Engineer: The binder covers a patch of helices, loops and a little strand on large ribosomal subunit protein eL22, where acidic side chains lie among aromatic and aliphatic ones.

The target sequence is: MGKQTVFKKGGKTQKKIALKYTINCKLPIEDNVIVLNDFENFLKQRIKVDGKAGNLGSSVTVSKDSQSVVVQSSIPFSKRYLKYLSKKYLKKQELKEYLRVVATGKNNYELRYFNIQNDEAAE

The starting antibody Fv is: VH: QVQLQQSGAELVRPGTSVKVSCKASGYSFTSLVIQWIKQRPGQGLEWIGVILAGPGKTDYNANFKGKATLTADKSSSIVYMQLSSLTSDDSAVYFCARGVLSQGSPLDYWGQGTTLTVSS VL: DVVMTQTPLSLPVSLGDQASISCSSSQSIVDSYGNSVLHWYLQKPGQSPKLLIYKASNRASGVPDRFSGSGSGTYFTLKISRVEAEDLGVYFCSQGKVYPHTFGGGTKLEIK

Predicted structure:
Amino acid sequence: MGKQTVFKKGGKTQKKIALKYTINCKLPIEDNVIVLNDFENFLKQRIKVDGKAGNLGSSVTVSKDSQSVVVQSSIPFSKRYLKYLSKKYLKKQELKEYLRVVATGKNNYELRYFNIQNDEAAE
Amino acid sequence: QVQLQQSGAELVRPGTSVKVSCKASGYSFTSLVIQWIKQRPGQGLEWIGVILAGPGKTDYNANFKGKATLTADKSSSIVYMQLSSLTSDDSAVYFCARGVLSQGSPLDYWGQGTTLTVSS
Amino acid sequence: DVVMTQTPLSLPVSLGDQASISCSSSQSIVDSYGNSVLHWYLQKPGQSPKLLIYKASNRASGVPDRFSGSGSGTYFTLKISRVEAEDLGVYFCSQGKVYPHTFGGGTKLEIK
């Protein structure tokens, strides 16, 4: 879950949602296994807002930062939902047997290989 | 454990094509990254290319583009290397070997090798 | 392509000797995690190569501790502390940082 702030509007308490998640794709980009623009576009097309995919409006932004995809949201957007979509991308690319989506921090994921030296360190 | 079993020795004429197989067992076929290595008699090792057995994605040493073609058959759990337009320079032992997708990973399992002899 | 230069070409030894083999690369083979992507293989007569050392200094499973690798960047060394008969064969270094992967020319470890 991303950060939330609470403010009062119209006599009722509402939470203001300001979420920022990153997916580090350095390894597969350097190996030419994925193309960052393609992953970014996949997320833009597949993230649902109000039950509809393909139009994020102003509520969700998908962008790139160096070798990462960045997802920002002003609406509820779980980190787990981003993991789910990232796994769907890997499945579409037939890469799910080679890459996994690993949590590397509170708001961060990384695409890692099934690498014997580091498999036990992924969590 | 991964085991890689290669097809037997080939004696072929110049100008023909040959297809060498590498059958994998011990793990899921669709998770394999298979690399091919050429060794001429008494000489060193030359990397030919790589195939991701699941999606069939390939990458080649420039020296083997147009010479080697790597394919995978999921139904038989076999990776193939076809060598075309054979010349005497293609006479060598060819190995398939498993790596992981990271370019930094070693080749931790090797097939037994397939000897190709190209003679008139 | 990264050129791997291996010396010596031939290394005659007596059983029980220490052996040392050098490998250099034409450019740095350090990856973005700081690992030197240099691997060592042994090919015994009539056999396929087998992995000995990966990423400069890590022994592969089942490799005796008399084998050790060292070095970083562009210069690497494989040492065998006490050569045994089963250690005889041709040793290859390899860089795995960039495609195409490339190999040293080999060092034949043989009895004097």

Analyst: Every structure and outcome here is a prediction, and nothing comes from measurement. Numbering runs sequentially along each chain, without an antibody scheme. Each candidate is built on the baseline, the best design so far.

Engineer: Take VH L32→F in CDR-H1, where the leucine's backbone hydrogen-bonds to target Y98. Is it better, worse or the same as the baseline?

Analyst: About the same in the predictions, so the baseline stays. Phenylalanine keeps that bond and rests against target I116, while VH S31 gains a hydrogen bond to target E97. The added contacts bring no evident advantage.

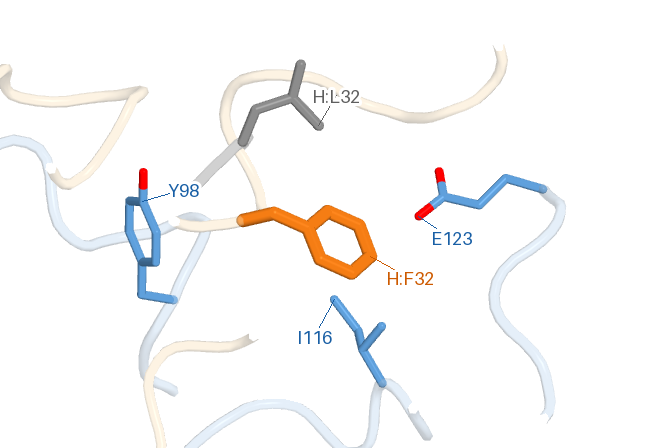
VH L32→F with target Y98, I116 and E123, showing the old side chain in gray, the new in orange and target residues in blue. Dashes in these pictures mark polar contacts in a single prediction; the discussion ignores those that don't recur across predictions.

Engineer: Next come VH G54→L and S102→L. The glycine's backbone hydrogen-bonds to target Y98, and the serine lies against target Y113. Is this a stronger binder?

Analyst: No, it is predicted to be weaker, and it has no reliable placement on the target. Either leucine might crowd a spot suited to a small residue, but their effects can't be separated.

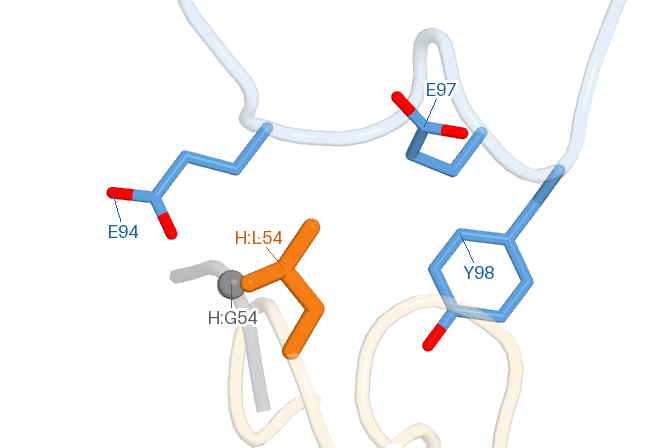
VH G54→L with target E94, E97 and Y98.

Engineer: What about VH S105→N with VL Y33→R? The serine has no lasting contact, while the tyrosine meets target L27 and hydrogen-bonds to target E110. Is this candidate worse than the baseline?

Analyst: No, it is predicted to be better, and both mutations carry forward. Arginine still meets L27 and forms a salt bridge with E110, while asparagine grazes target D31. Arginine's long stem and positive tip plausibly suit a leucine beside an acid, though either mutation could supply the gain.

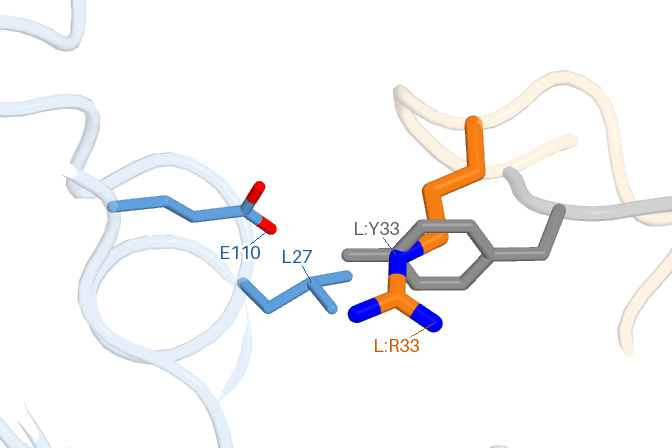
VL Y33→R with target L27 and E110.

Engineer: VH S102→Y replaces the CDR-H3 serine that sits against target Y113. Is it worth synthesizing for tighter binding?

Analyst: No, it is expected to bind worse. Tyrosine still contacts Y113, but the binder shifts and VH L101 loses its contact with target D31. The ring may need more room than this position offers.

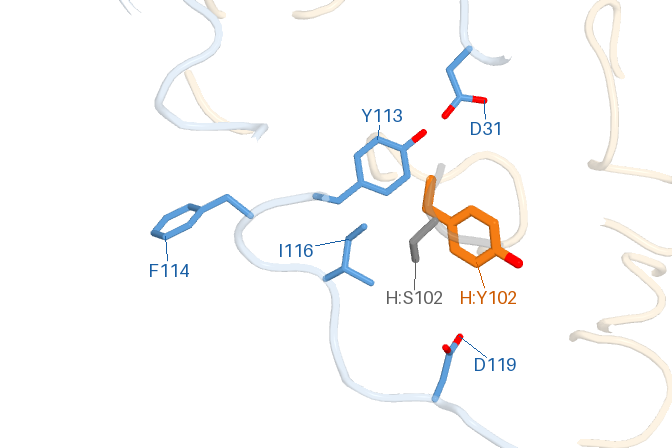
VH S102→Y with target D31, Y113, F114, I116 and D119.

Engineer: Consider VH L52→V with R98→D. The leucine presses against target Y98, and the arginine just reaches target Q117. Better, worse or the same?

Analyst: Worse, as modelled. Valine keeps the Y98 contact, aspartate has no steady partner, and the binder moves, with VH P55 now meeting target L95. Either the shorter side chain or the charge reversal could be responsible.

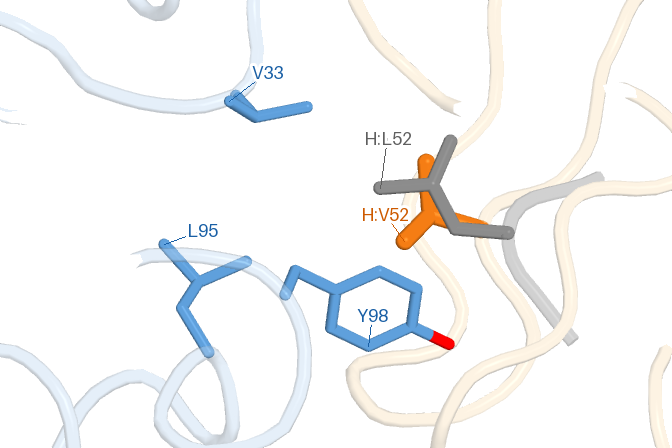
VH L52→V with target V33, L95 and Y98.

Engineer: Now VH L101→I with D108→H. The leucine sits against target D31 and Y113, and the aspartate brushes target Q117. Does this bind more strongly?

Analyst: No, predicted binding is far weaker, with no dependable binding geometry. Isoleucine branches closer to the backbone and may fit poorly despite being just as oily, but the histidine could also be at fault.

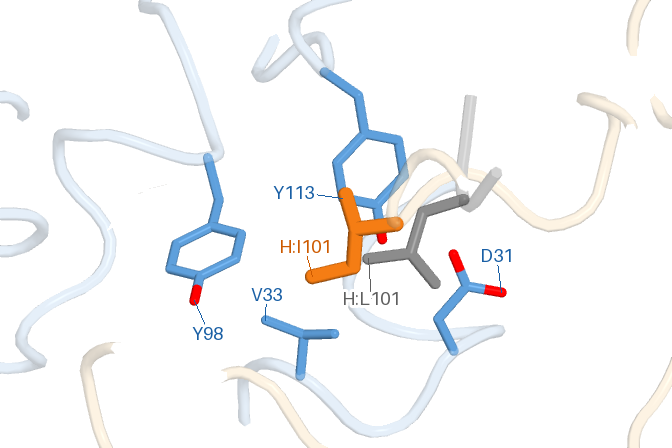
VH L101→I with target D31, V33, Y98 and Y113.

Engineer: Another candidate pairs VH L101→N, at that same contact with target D31 and Y113, with VH Y109→K, where the tyrosine has no consistent target contact. Is it worse than the baseline?

Analyst: Yes, far worse by prediction, and the complex is too uncertain to assign contacts. A polar amide probably replaces leucine's hydrophobic packing poorly, although this pair doesn't isolate that effect.

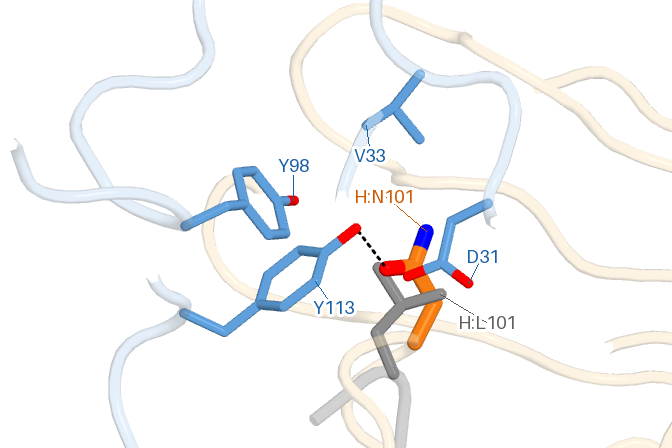
VH L101→N with target D31, V33, Y98 and Y113.

Engineer: VH K57 hydrogen-bonds to the backbone of target V33, and VH S102 touches target Y113. Is K57→F with S102→K worth making for tighter binding?

Analyst: No, it is expected to bind far worse, and no clear arrangement emerges. Phenylalanine's side chain can't donate that hydrogen bond, and lysine again adds bulk at VH 102. Either might hurt.

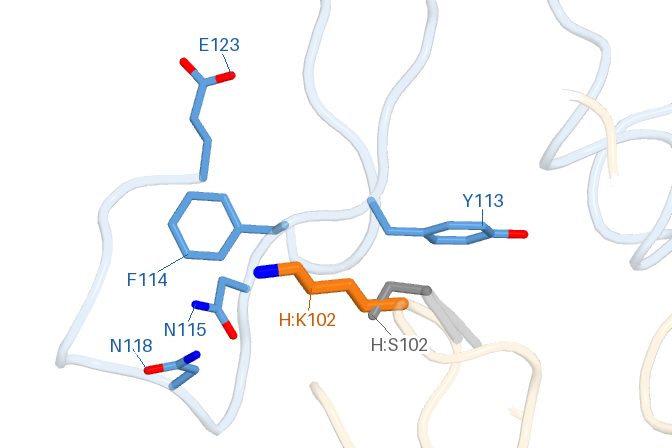
VH S102→K with target Y113, F114, N115, N118 and E123.

Engineer: VH L52→A alone changes the CDR-H2 leucine lying against target Y98. How does it compare with the baseline?

Analyst: Its computed binding is far worse, with no trustworthy placement. This single mutation suggests that leucine's hydrophobic bulk supports the Y98 ring in a way a methyl group can't.

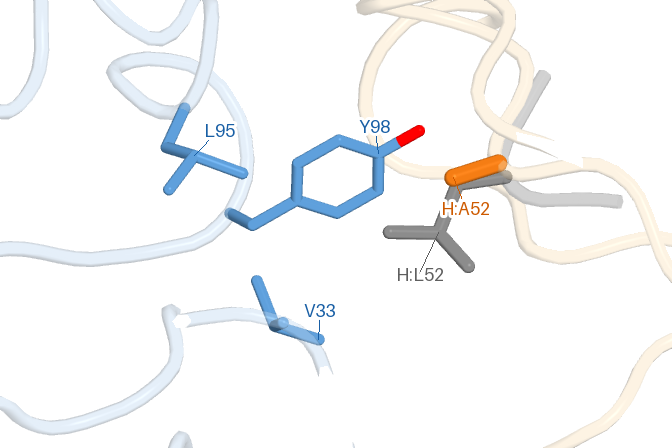
VH L52→A with target V33, L95 and Y98.

Engineer: In CDR-H1, VH S31→D replaces a serine that lightly touches target E97, Y98 and I116. Is it a stronger binder?

Analyst: Yes, it is predicted to be stronger and becomes the baseline. Aspartate settles against target E97. Two neighboring acids would ordinarily repel, so this contact doesn't readily explain the gain.

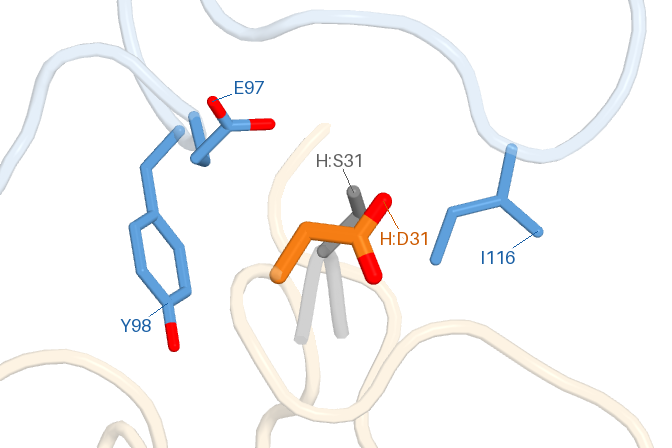
VH S31→D with target E97, Y98 and I116.

Engineer: In this baseline, VH L52 contacts target V33 and Y98, while VH D108 skims target Q117. Is L52→K with D108→R worse?

Analyst: Yes, it is predicted to be far worse, and its contacts can't be placed reliably. Putting a charge against valine and an aromatic ring is probably costly, though the reversal at VH 108 may contribute.

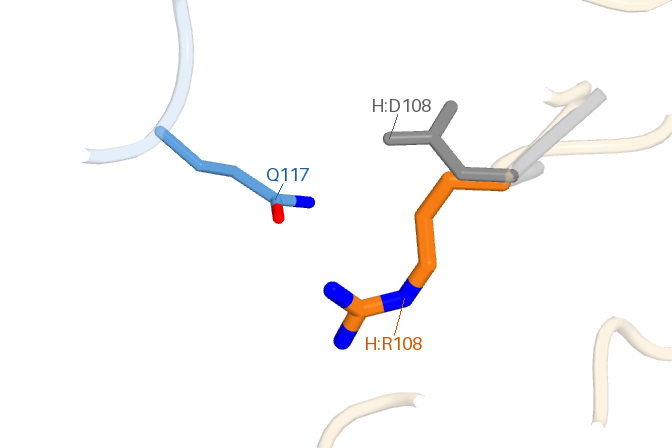
VH D108→R with target Q117, the candidate overlaid on the earlier design's pose.

Engineer: Then there is VH L52→W with S102→L. The leucine meets target V33 and Y98, and the serine now rests on target N115. Is it worth synthesizing for affinity?

Analyst: No, expected binding is far worse, without a convincing bound structure. Tryptophan may be too large for leucine's space, but leucine at VH 102 could also crowd the interface.

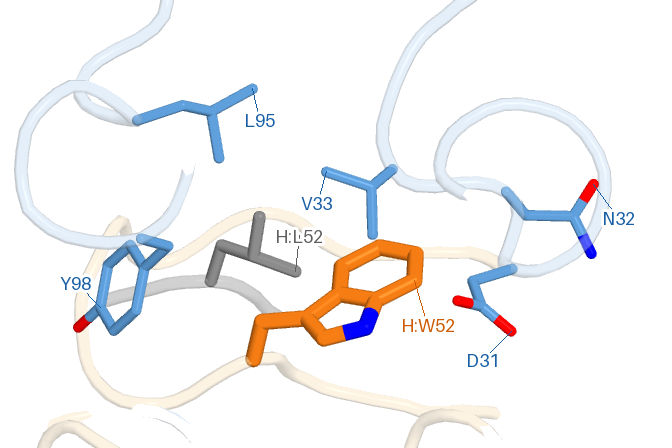
VH L52→W with target D31, N32, V33, L95 and Y98.

Engineer: VH D31→S restores the serine, and comes with VH Q103→E. The aspartate lies against target E97, and the glutamine grazes target N115 and Q117. Better, worse or the same?

Analyst: Better in the predictions, so this is the new baseline. Serine contacts E97 and makes a backbone hydrogen bond to it, while glutamate only brushes N115. VH S28 and T30 also gain hydrogen bonds to E97, and VH Y27 meets target I116.

Removing a negative charge near E97 might help, yet aspartate was favored earlier. Only Q103→E distinguishes this candidate from the baseline before S31→D, which points to a benefit from glutamate that its faint contact doesn't explain.

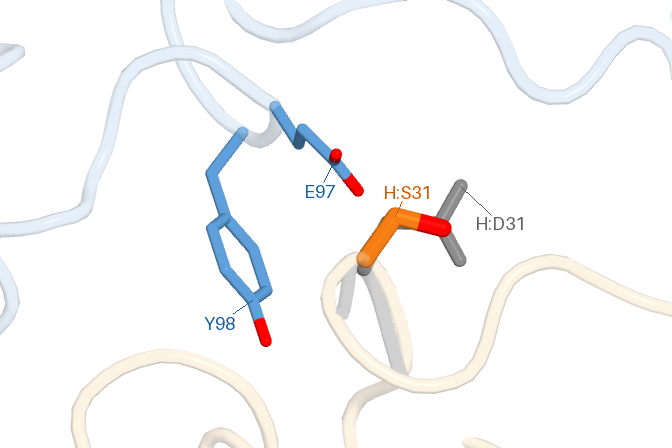
VH D31→S with target E97 and Y98.

Engineer: Take VH L101→N by itself, with the leucine still against target D31 and Y113. Is that a stronger binder?

Analyst: No, it is predicted to be far weaker, with no well-defined complex. Here the loss belongs to this mutation alone, probably because asparagine lacks the nonpolar surface that leucine offers Y113.

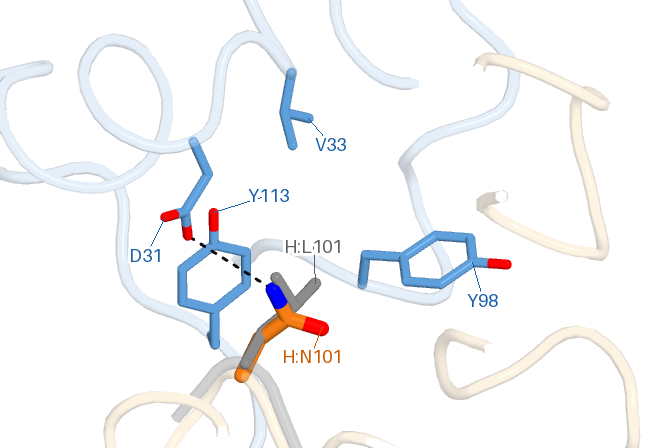
VH L101→N with target D31, V33, Y98 and Y113.

Engineer: Which design is best overall?

Analyst: The current baseline, carrying VH Q103→E, VH S105→N and VL Y33→R. It is predicted to bind far better than the start, and its interface is modelled with confidence.

Its sequence is: VH: QVQLQQSGAELVRPGTSVKVSCKASGYSFTSLVIQWIKQRPGQGLEWIGVILAGPGKTDYNANFKGKATLTADKSSSIVYMQLSSLTSDDSAVYFCARGVLSEGNPLDYWGQGTTLTVSS VL: DVVMTQTPLSLPVSLGDQASISCSSSQSIVDSRGNSVLHWYLQKPGQSPKLLIYKASNRASGVPDRFSGSGSGTYFTLKISRVEAEDLGVYFCSQGKVYPHTFGGGTKLEIK

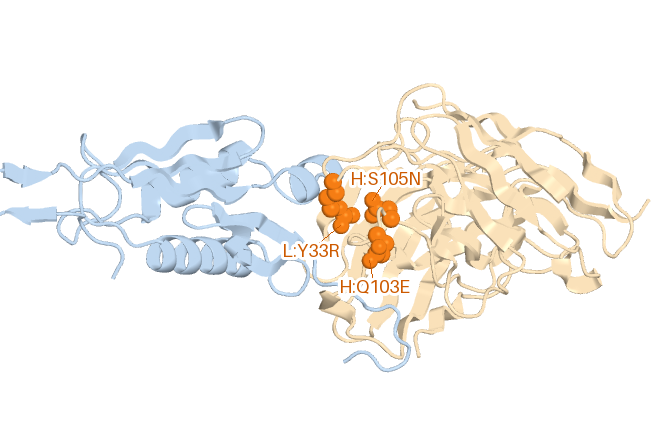
The final complex, with the target pale blue, the binder pale orange and side chains that differ from the start as orange spheres.

Engineer: What does this target want from a binder?

Analyst: The predictions favor surrounding target Y98 with backbone hydrogen bonds from VH T30, L32, A53 and G54, and nonpolar packing from VH V33, L52 and P55. The clearest side-chain preferences are leucine at VH 52, against target V33 and Y98, and at VH 101, against target D31 and Y113.

Around these, they favor polar partners for the target's acids: VH S28, T30 and S31 at E97, VH N105 at D31, and VH K74 in a salt bridge with E94. VH Y27, R98 and V100 cover target I116. VL R33 lies against target L27, though its salt bridge to target E110 doesn't appear in the final model.

They disfavor trimming VH L52 to alanine, swapping VH L101 for asparagine and enlarging VH S102 to tyrosine. Other replacements at those positions also fare worse, though always alongside a second mutation, so the predictions favor keeping both leucines and a small residue at VH 102.